# Antibody Fv substitutions against a polyketide cyclase

The target was a polyketide cyclase from Actinomycetes.

Target sequence: MGTITVSVELPAAPEKVWAILSSPAQFENWLTIHTKWKSDLPAELATGQQVTEVTTLMGMSNTITWNVDKATAPAKLRLSGSGMAGVKLALDGAIEPTGSGSKLTLGMEYAGQMIVGALGKAMENEGTRQLEASLEKFKALV

Starting Fv, numbered sequentially along each chain: VH: QVQLVQSGAEVKKPGASVKVSCKASGYTNSISLMNWVRQAPGQGLEWMGEILIQDGTTYYDEKFQGRVTMTRDTSISTAYMELSRLRSDDTAVYYCARVIFLPDHVSVYWGQGTTVTVSS VL: DIQMTQSPSFLSASVGDRVTITCRASQSVNDLLAWYQQKPEKAPKRLIYKASTLDSGVPSRFSGSGSGTEFTLTISSLQPEDFATYYCQQYNKAPLTFGQGTKLEIK

The predicted pose of the binder on its target:
Amino acid sequence: MGTITVSVELPAAPEKVWAILSSPAQFENWLTIHTKWKSDLPAELATGQQVTEVTTLMGMSNTITWNVDKATAPAKLRLSGSGMAGVKLALDGAIEPTGSGSKLTLGMEYAGQMIVGALGKAMENEGTRQLEASLEKFKALV
Amino acid sequence: QVQLVQSGAEVKKPGASVKVSCKASGYTNSISLMNWVRQAPGQGLEWMGEILIQDGTTYYDEKFQGRVTMTRDTSISTAYMELSRLRSDDTAVYYCARVIFLPDHVSVYWGQGTTVTVSS
Amino acid sequence: DIQMTQSPSFLSASVGDRVTITCRASQSVNDLLAWYQQKPEKAPKRLIYKASTLDSGVPSRFSGSGSGTEFTLTISSLQPEDFATYYCQQYNKAPLTFGQGTKLEIK
Repeated sequence: MGTITVSVELPAAPEKVWAILSSPAQFENWLTIHTKWKSDLPAELATGQQVTEVTTLMGMSNTITWNVDKATAPAKLRLSGSGMAGVKLALDGAIEPTGSGSKLTLGMEYAGQMIVGALGKAMENEGTRQLEASLEKFKALV
Repeated sequence: QVQLVQSGAEVKKPGASVKVSCKASGYTNSISLMNWVRQAPGQGLEWMGEILIQDGTTYYDEKFQGRVTMTRDTSISTAYMELSRLRSDDTAVYYCARVIFLPDHVSVYWGQGTTVTVSS
Repeated sequence: DIQMTQSPSFLSASVGDRVTITCRASQSVNDLLAWYQQKPEKAPKRLIYKASTLDSGVPSRFSGSGSGTEFTLTISSLQPEDFATYYCQQYNKAPLTFGQGTKLEIK
């Protein structure tokens, strides 16, 4: 099992950050692993919903049906699902207020057959790069 | 169907190096790993390390760290394992094993093995 | 490193027998355990992965069970072509590790 965490400081209140983070229609504007949606989208993700996304990481496309495990506005979003070859995936977003805005933390968890060793190192490196790039794009939206 | 063909048997003196090749035939765009496993005469299987074909990322068992180098040349579908500073207890059959990630499962294919004999 | 210990190391059995081989991990490997069969002078062949999933083309007389630290491979009715050495392998953490092997011979 691998875990990636990246953070950025944003000059926006938590509620504004949440409005972007919780909007699946916005994912195409900031989430670099996002390719497309394959299901109808709610305006805002809420606990207990399911949405289906095609993601791409390391040149590998995955169609993932996400369960929204937690959506506690304006602080916490957690999605979990399964991808190619039975890989278990989770995405996390956490928003903490700061004196001048917010701190957004993105997390990715993954587990599956042979996702250790070389593949684990490669996924950690590429996943970190993609999440950092996603945070840069997110920053431009606030 | 993927097939793996390894280079031929090698006889080496202590202190030398050996480079074993493993050529894949049969097409795949899937993410794949090439594993290297060796087996000394009359002994069990010993995992040496692996390389991710797509980007060359490696992971070596600590036992071989500093002596093993795994590489690949994607233009000829070939992976390599080089073991340096050979000693007599490196005498073994060296296998490549390719792990291919498919939508619903993971397939494993093995090469035929390469016998490396290290003797003075 | 996760140490894998097989028992027995050697087993003598007759065609038609039910055979059980066990594998113990020094720490949990969840269900990320494979079983391999190897015949003399041949590459290993995977029989089972994810502790209990039969690989494609593997006869149904083979089965696997267990999770965490204790695993079994069972052959329900031994056939002549089943005389071989069997290895468990964990792939939960790198480095990947094999058991020491179980040689199954005809009685």

All structures described here, and all gains, losses and unchanged outcomes, were estimated by computation rather than measured.

## Trial 1: Heavy-chain P103I + light-chain A94L

Heavy-chain P103I + light-chain A94L was predicted to be deleterious. In CDR-H3, isoleucine kept proline's backbone hydrogen bond with target A85 and added one with G86. In CDR-L3, leucine rested against target V116 and G117, which alanine had only grazed.

Elsewhere, heavy-chain I31 and F101 gained contact with target M84 and A85, respectively, while heavy-chain T57 lost target A122 and heavy-chain Y59 lost target A118. The looser CDR-H2 fit against the target helix may have outweighed the gains, although neither substitution could be blamed individually. Both were discarded.

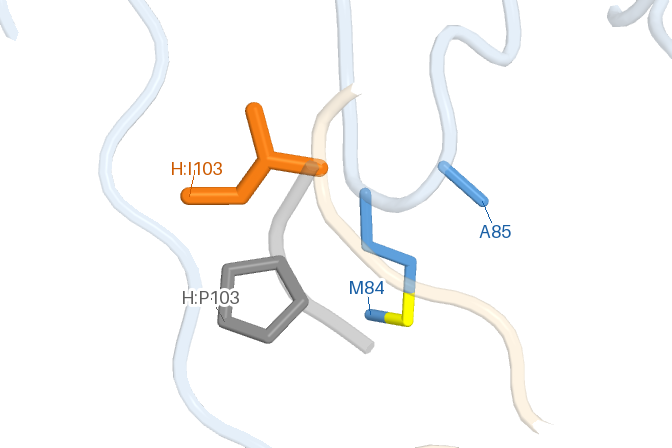
Heavy-chain P103I near target M84 and A85, with the old side chain gray, the new one orange and target residues blue. The close-ups each come from a single predicted structure, whose polar contacts are dashed; some don't hold up in repeat predictions, and the text doesn't count them.

## Trial 2: Heavy-chain Y59A

Heavy-chain Y59A was predicted to be tolerated. Alanine at this CDR-H2 position still met target G117 and A118, suggesting that the contact did not require an aromatic ring. The parent sequence was retained.

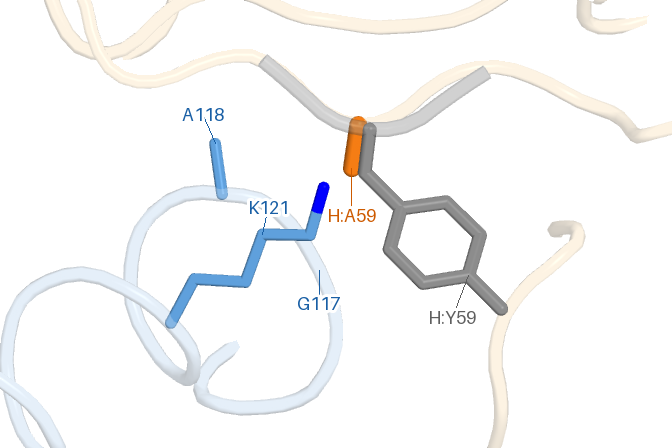
Heavy-chain Y59A beside target G117, A118 and K121.

## Trial 3: Heavy-chain T58W

The prediction for heavy-chain T58W was neutral. Both residues hydrogen-bonded to target K121 through the CDR-H2 backbone, which probably explained why a much larger side chain mattered so little. Threonine stayed.

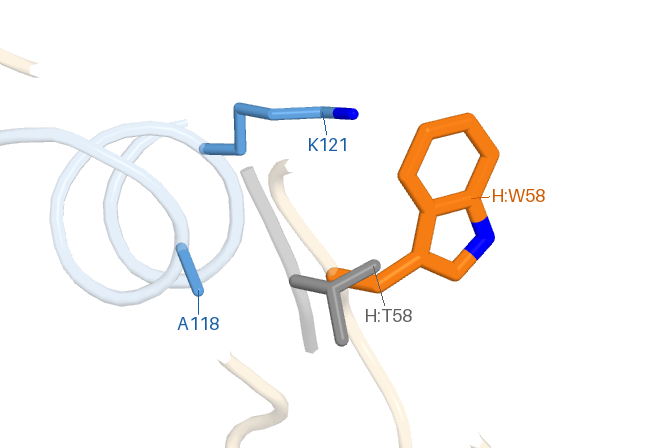
Heavy-chain T58W with target A118 and K121.

## Trial 4: Heavy-chain V106A

Heavy-chain V106A was expected neither to help nor to hurt. Valine in CDR-H3 had only brushed target A85 and Q113, whereas alanine sat against M114. Shortening a loosely engaged side chain apparently sacrificed little. The substitution was not kept.

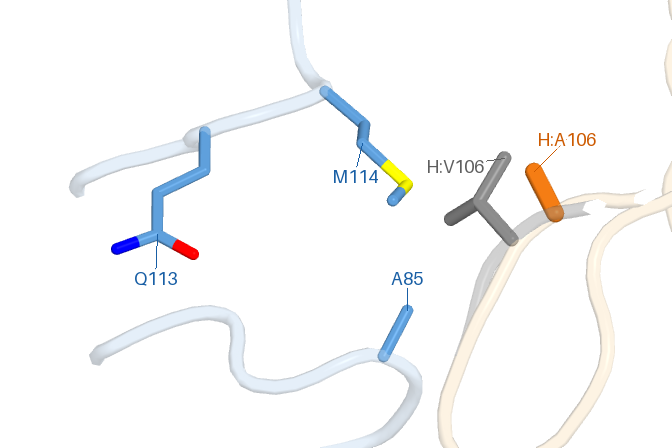
Heavy-chain V106A among target A85, Q113 and M114.

## Trial 5: Heavy-chain H105L + light-chain K50Q

Together, heavy-chain H105L + light-chain K50Q were predicted to be neutral. The CDR-H3 histidine had made marginal contact with target A85, as had the CDR-L2 lysine with target Q113. Neither replacement engaged the target consistently, so those faint contacts seemed dispensable. The parent sequence stood.

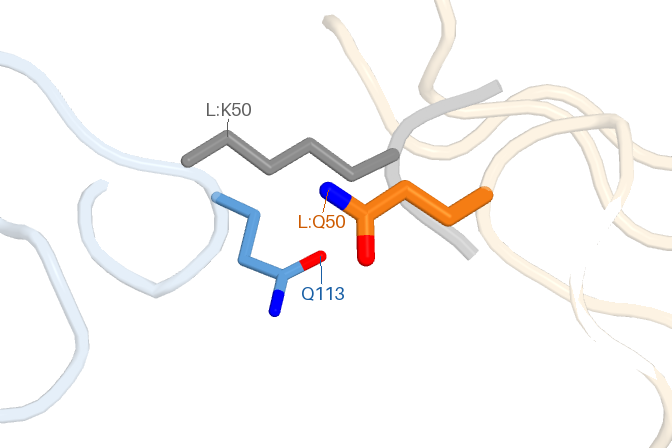
Light-chain K50Q and target Q113.

## Trial 6: Heavy-chain V99I + light-chain L96P

Heavy-chain V99I + light-chain L96P was predicted to be tolerated, without benefit. The slightly larger isoleucine preserved the hydrophobic CDR-H3 contact with target M114. In CDR-L3, proline gave up only a glancing contact with target V116. Neither substitution was carried forward.

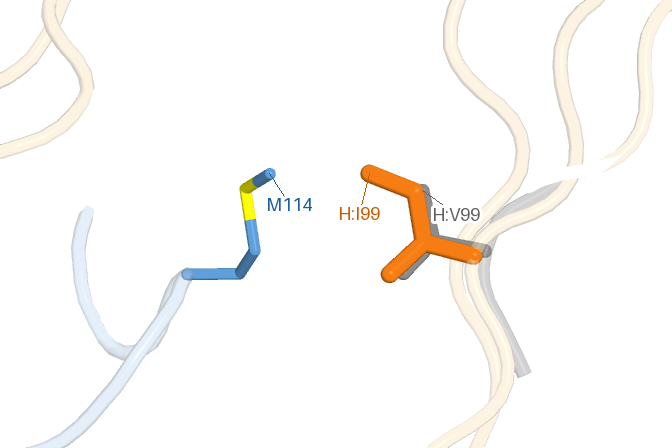
Heavy-chain V99I next to target M114.

## Trial 7: Light-chain L32H

Light-chain L32H was predicted to be advantageous. Leucine in CDR-L1 had lain against target Q113, but its side chain could not form hydrogen bonds. Histidine formed one with that glutamine, and light-chain Y91 gained one to it as well. Polar partners probably suited this target loop residue better than hydrocarbon contact alone. The variant became the parent sequence.

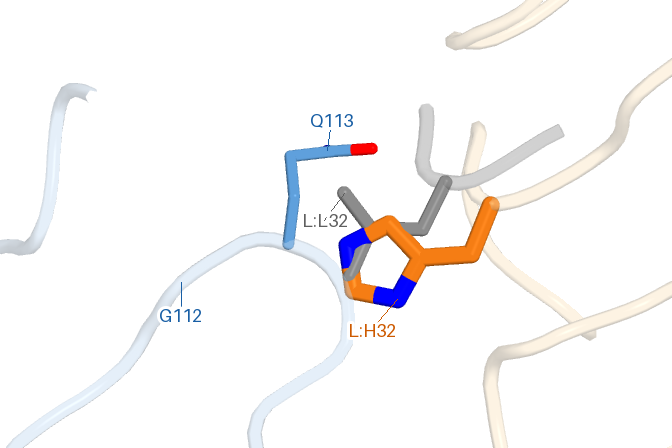
Light-chain L32H with target G112 and Q113.

## Trial 8: Heavy-chain D104K + V106I

The CDR-H3 pair, heavy-chain D104K + V106I, was expected to help. Aspartate had skimmed target A85, and lysine found no lasting partner, so no salt bridge to the target accounted for the gain. Valine in the current parent sequence contacted target M114, while the longer isoleucine reached both Q113 and M114. Light-chain D31 also acquired a hydrogen bond to target Q113.

Fuller packing against this target loop was a plausible explanation, but the effects of the substitutions were not separated. Both entered the parent sequence.

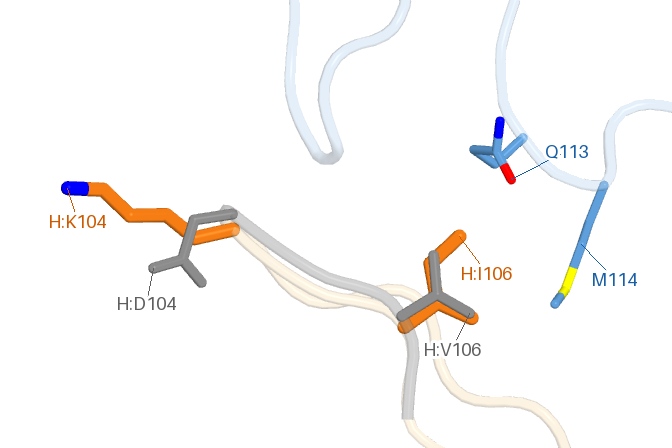
Heavy-chain D104K + V106I with target Q113 and M114.

## Trial 9: Heavy-chain I31M

A neutral effect was predicted for heavy-chain I31M. The flexible methionine in CDR-H1 maintained isoleucine's contact with target M60 and extended to M58. Covering more of this methionine patch brought no evident advantage, and the substitution was dropped.

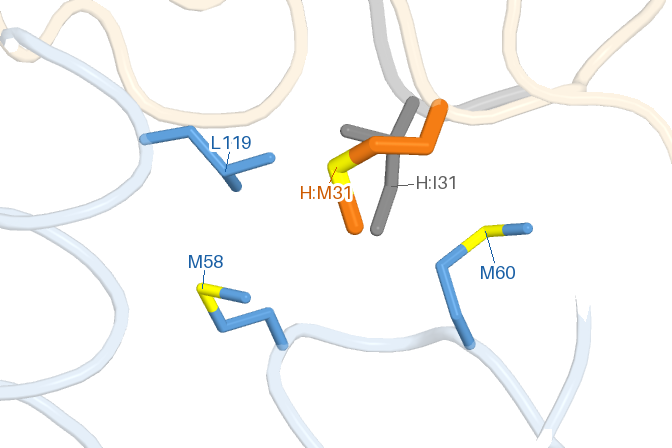
Heavy-chain I31M near target M58, M60 and L119.

## Trial 10: Heavy-chain L33F + L52Q + Y59F + light-chain D31L

Heavy-chain L33F + L52Q + Y59F + light-chain D31L was predicted to be severely damaging. In the parent sequence, heavy-chain L33 in CDR-H1 and L52 in CDR-H2 had both pressed against target L119. Heavy-chain Y59 had covered target G117 and A118, and light-chain D31 in CDR-L1 had hydrogen-bonded to target Q113.

The variant could not be placed reliably on the target, leaving its contacts unknown. A bulky ring and a polar amide may have disrupted the fit around target L119, and leucine could not reproduce aspartate's side-chain hydrogen bonding. No single cause was isolated, and the whole set was rejected.

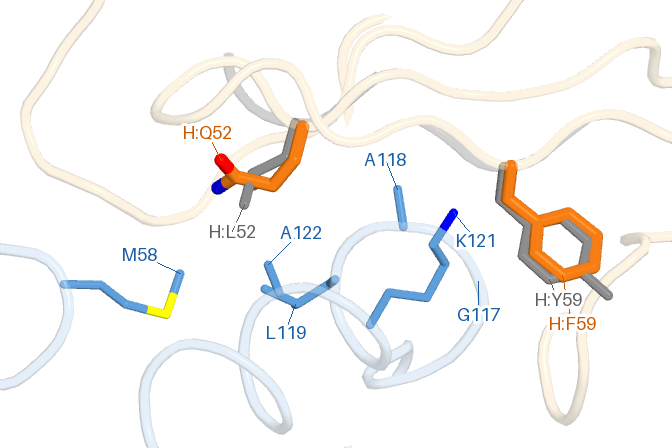
Heavy-chain L52Q + Y59F laid onto the parent sequence's pose, with target M58, G117, A118, L119, K121 and A122.

## Trial 11: Heavy-chain I31L + V99F + P103E + S107A

As a group, heavy-chain I31L + V99F + P103E + S107A was predicted to be beneficial. Heavy-chain position 31 switched from target M60 to L119, joining the leucines already there. In CDR-H3, phenylalanine settled against target M114, which valine scarcely reached in the current parent sequence. Glutamate preserved proline's backbone hydrogen bond with target A85, and neither serine nor alanine at heavy-chain position 107 made persistent contact.

Heavy-chain F101 exchanged target M114 for A85, and light-chain D31 lost its hydrogen bond to target Q113. Aromatic rings often fit well against methionine, so better hydrophobic enclosure of target M114 and L119 may have driven the gain, though no substitution could be credited alone. All were adopted into the parent sequence.

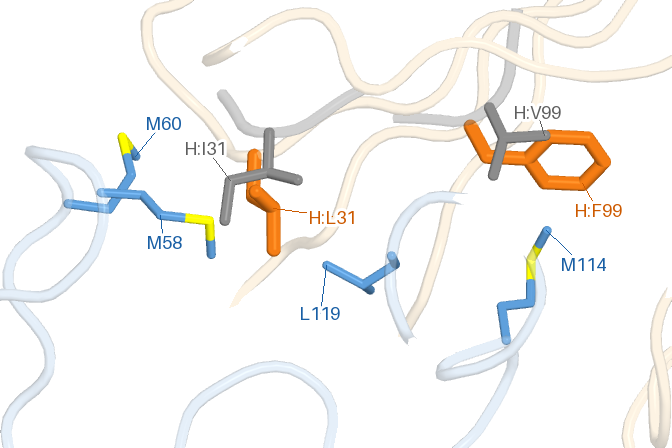
Heavy-chain I31L + V99F with target M58, M60, M114 and L119.

## Trial 12: Light-chain H32Y

Light-chain H32Y was expected to make little difference. Tyrosine lost histidine's hydrogen bond to target Q113 but lay across G112 and Q113. The broader contact may have compensated for the missing bond. Histidine was retained.

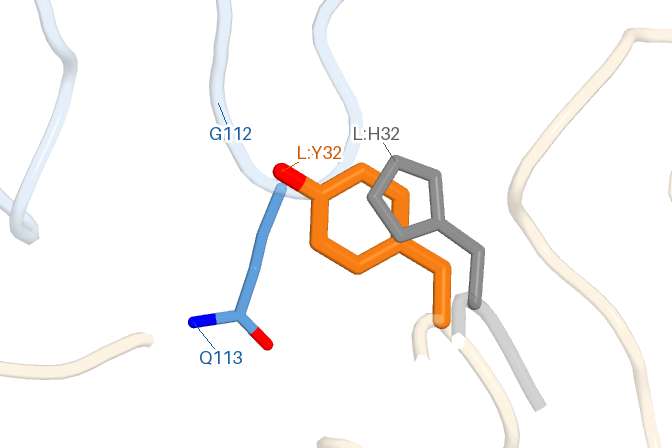
Light-chain H32Y beside target G112 and Q113.

## Trial 13: Heavy-chain I106H

Heavy-chain I106H was expected to hurt. Histidine contacted target Q113 and M114 as isoleucine had, and heavy-chain F101 even regained target M114, so the contacts alone did not explain the loss. The flat, polar ring may have suited the space beside methionine less well than the aliphatic alanine, valine or isoleucine. The parent sequence kept isoleucine.

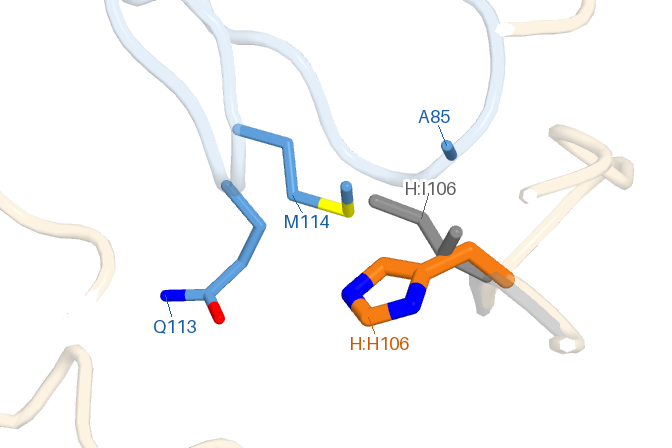
Heavy-chain I106H among target A85, Q113 and M114.

## Trial 14: Heavy-chain N29L

Heavy-chain N29L was predicted to be neutral. Both residues lay at the edge of contact with target M60, probably leaving this CDR-H1 position too peripheral for polarity to matter. The substitution was not adopted.

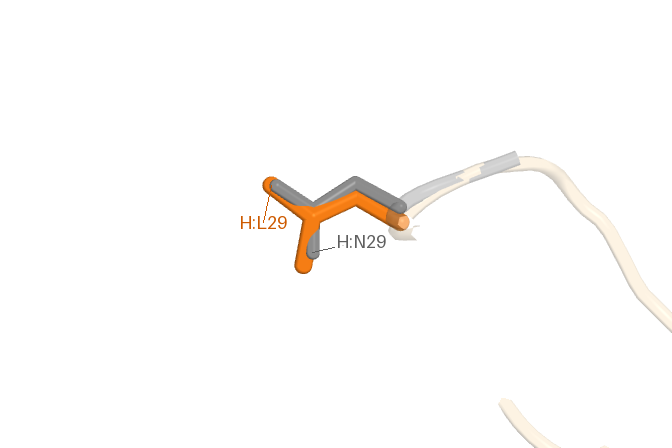
Heavy-chain N29L, with no target residue near enough to be drawn.

## The resulting design

The best design came from trial 11 and carried heavy-chain I31L + V99F + P103E + D104K + V106I + S107A with light-chain L32H. It was predicted to be far better than the starting Fv, and its interface was modelled with confidence.

Final sequence: VH: QVQLVQSGAEVKKPGASVKVSCKASGYTNSLSLMNWVRQAPGQGLEWMGEILIQDGTTYYDEKFQGRVTMTRDTSISTAYMELSRLRSDDTAVYYCARFIFLEKHIAVYWGQGTTVTVSS VL: DIQMTQSPSFLSASVGDRVTITCRASQSVNDHLAWYQQKPEKAPKRLIYKASTLDSGVPSRFSGSGSGTEFTLTISSLQPEDFATYYCQQYNKAPLTFGQGTKLEIK

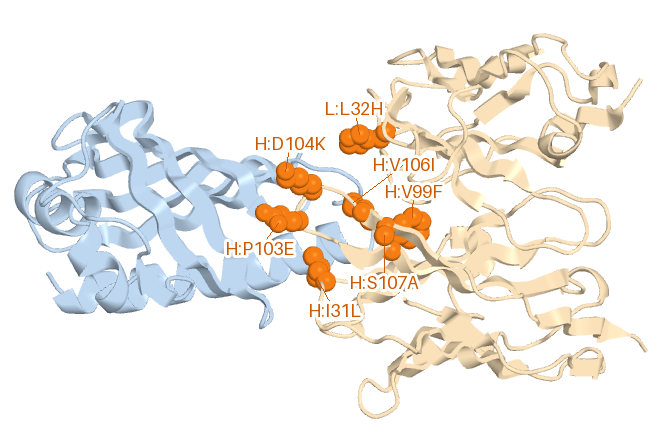
The whole final complex, with the target pale blue, the binder pale orange and side chains that differ from the start as orange spheres.

## What the predictions favored against this target

The predictions favored hydrophobic side chains around target L119 and M114. Leucines at heavy-chain positions 31, 33 and 52 surrounded the former. An aromatic heavy-chain F99, an aliphatic heavy-chain I106 and light-chain Y91 met the latter. Several of these arrived in combinations, so the arrangement was better supported than any individual choice.

At target Q113, the favored partners were polar rings. Light-chain H32 and Y91 supplied hydrogen bonds, with light-chain K50 alongside. Histidine was preferred to leucine at light-chain position 32, and tyrosine did about as well as histidine.

Backbone hydrogen bonds linked heavy-chain L102 and E103 to target A85, and heavy-chain T58 to target K121. Those at heavy-chain positions 58 and 103 survived very different side chains. Heavy-chain E50 bonded to the backbone of target A118, while heavy-chain T57 and Y59 lined the helix and its approach, although alanine could replace that tyrosine.

The predictions argued against histidine at heavy-chain position 106 and, more tentatively, against combinations that loosened CDR-H2 from the helix or brought bulk and polarity beside target L119. Extra contact with target M58 offered no predicted benefit.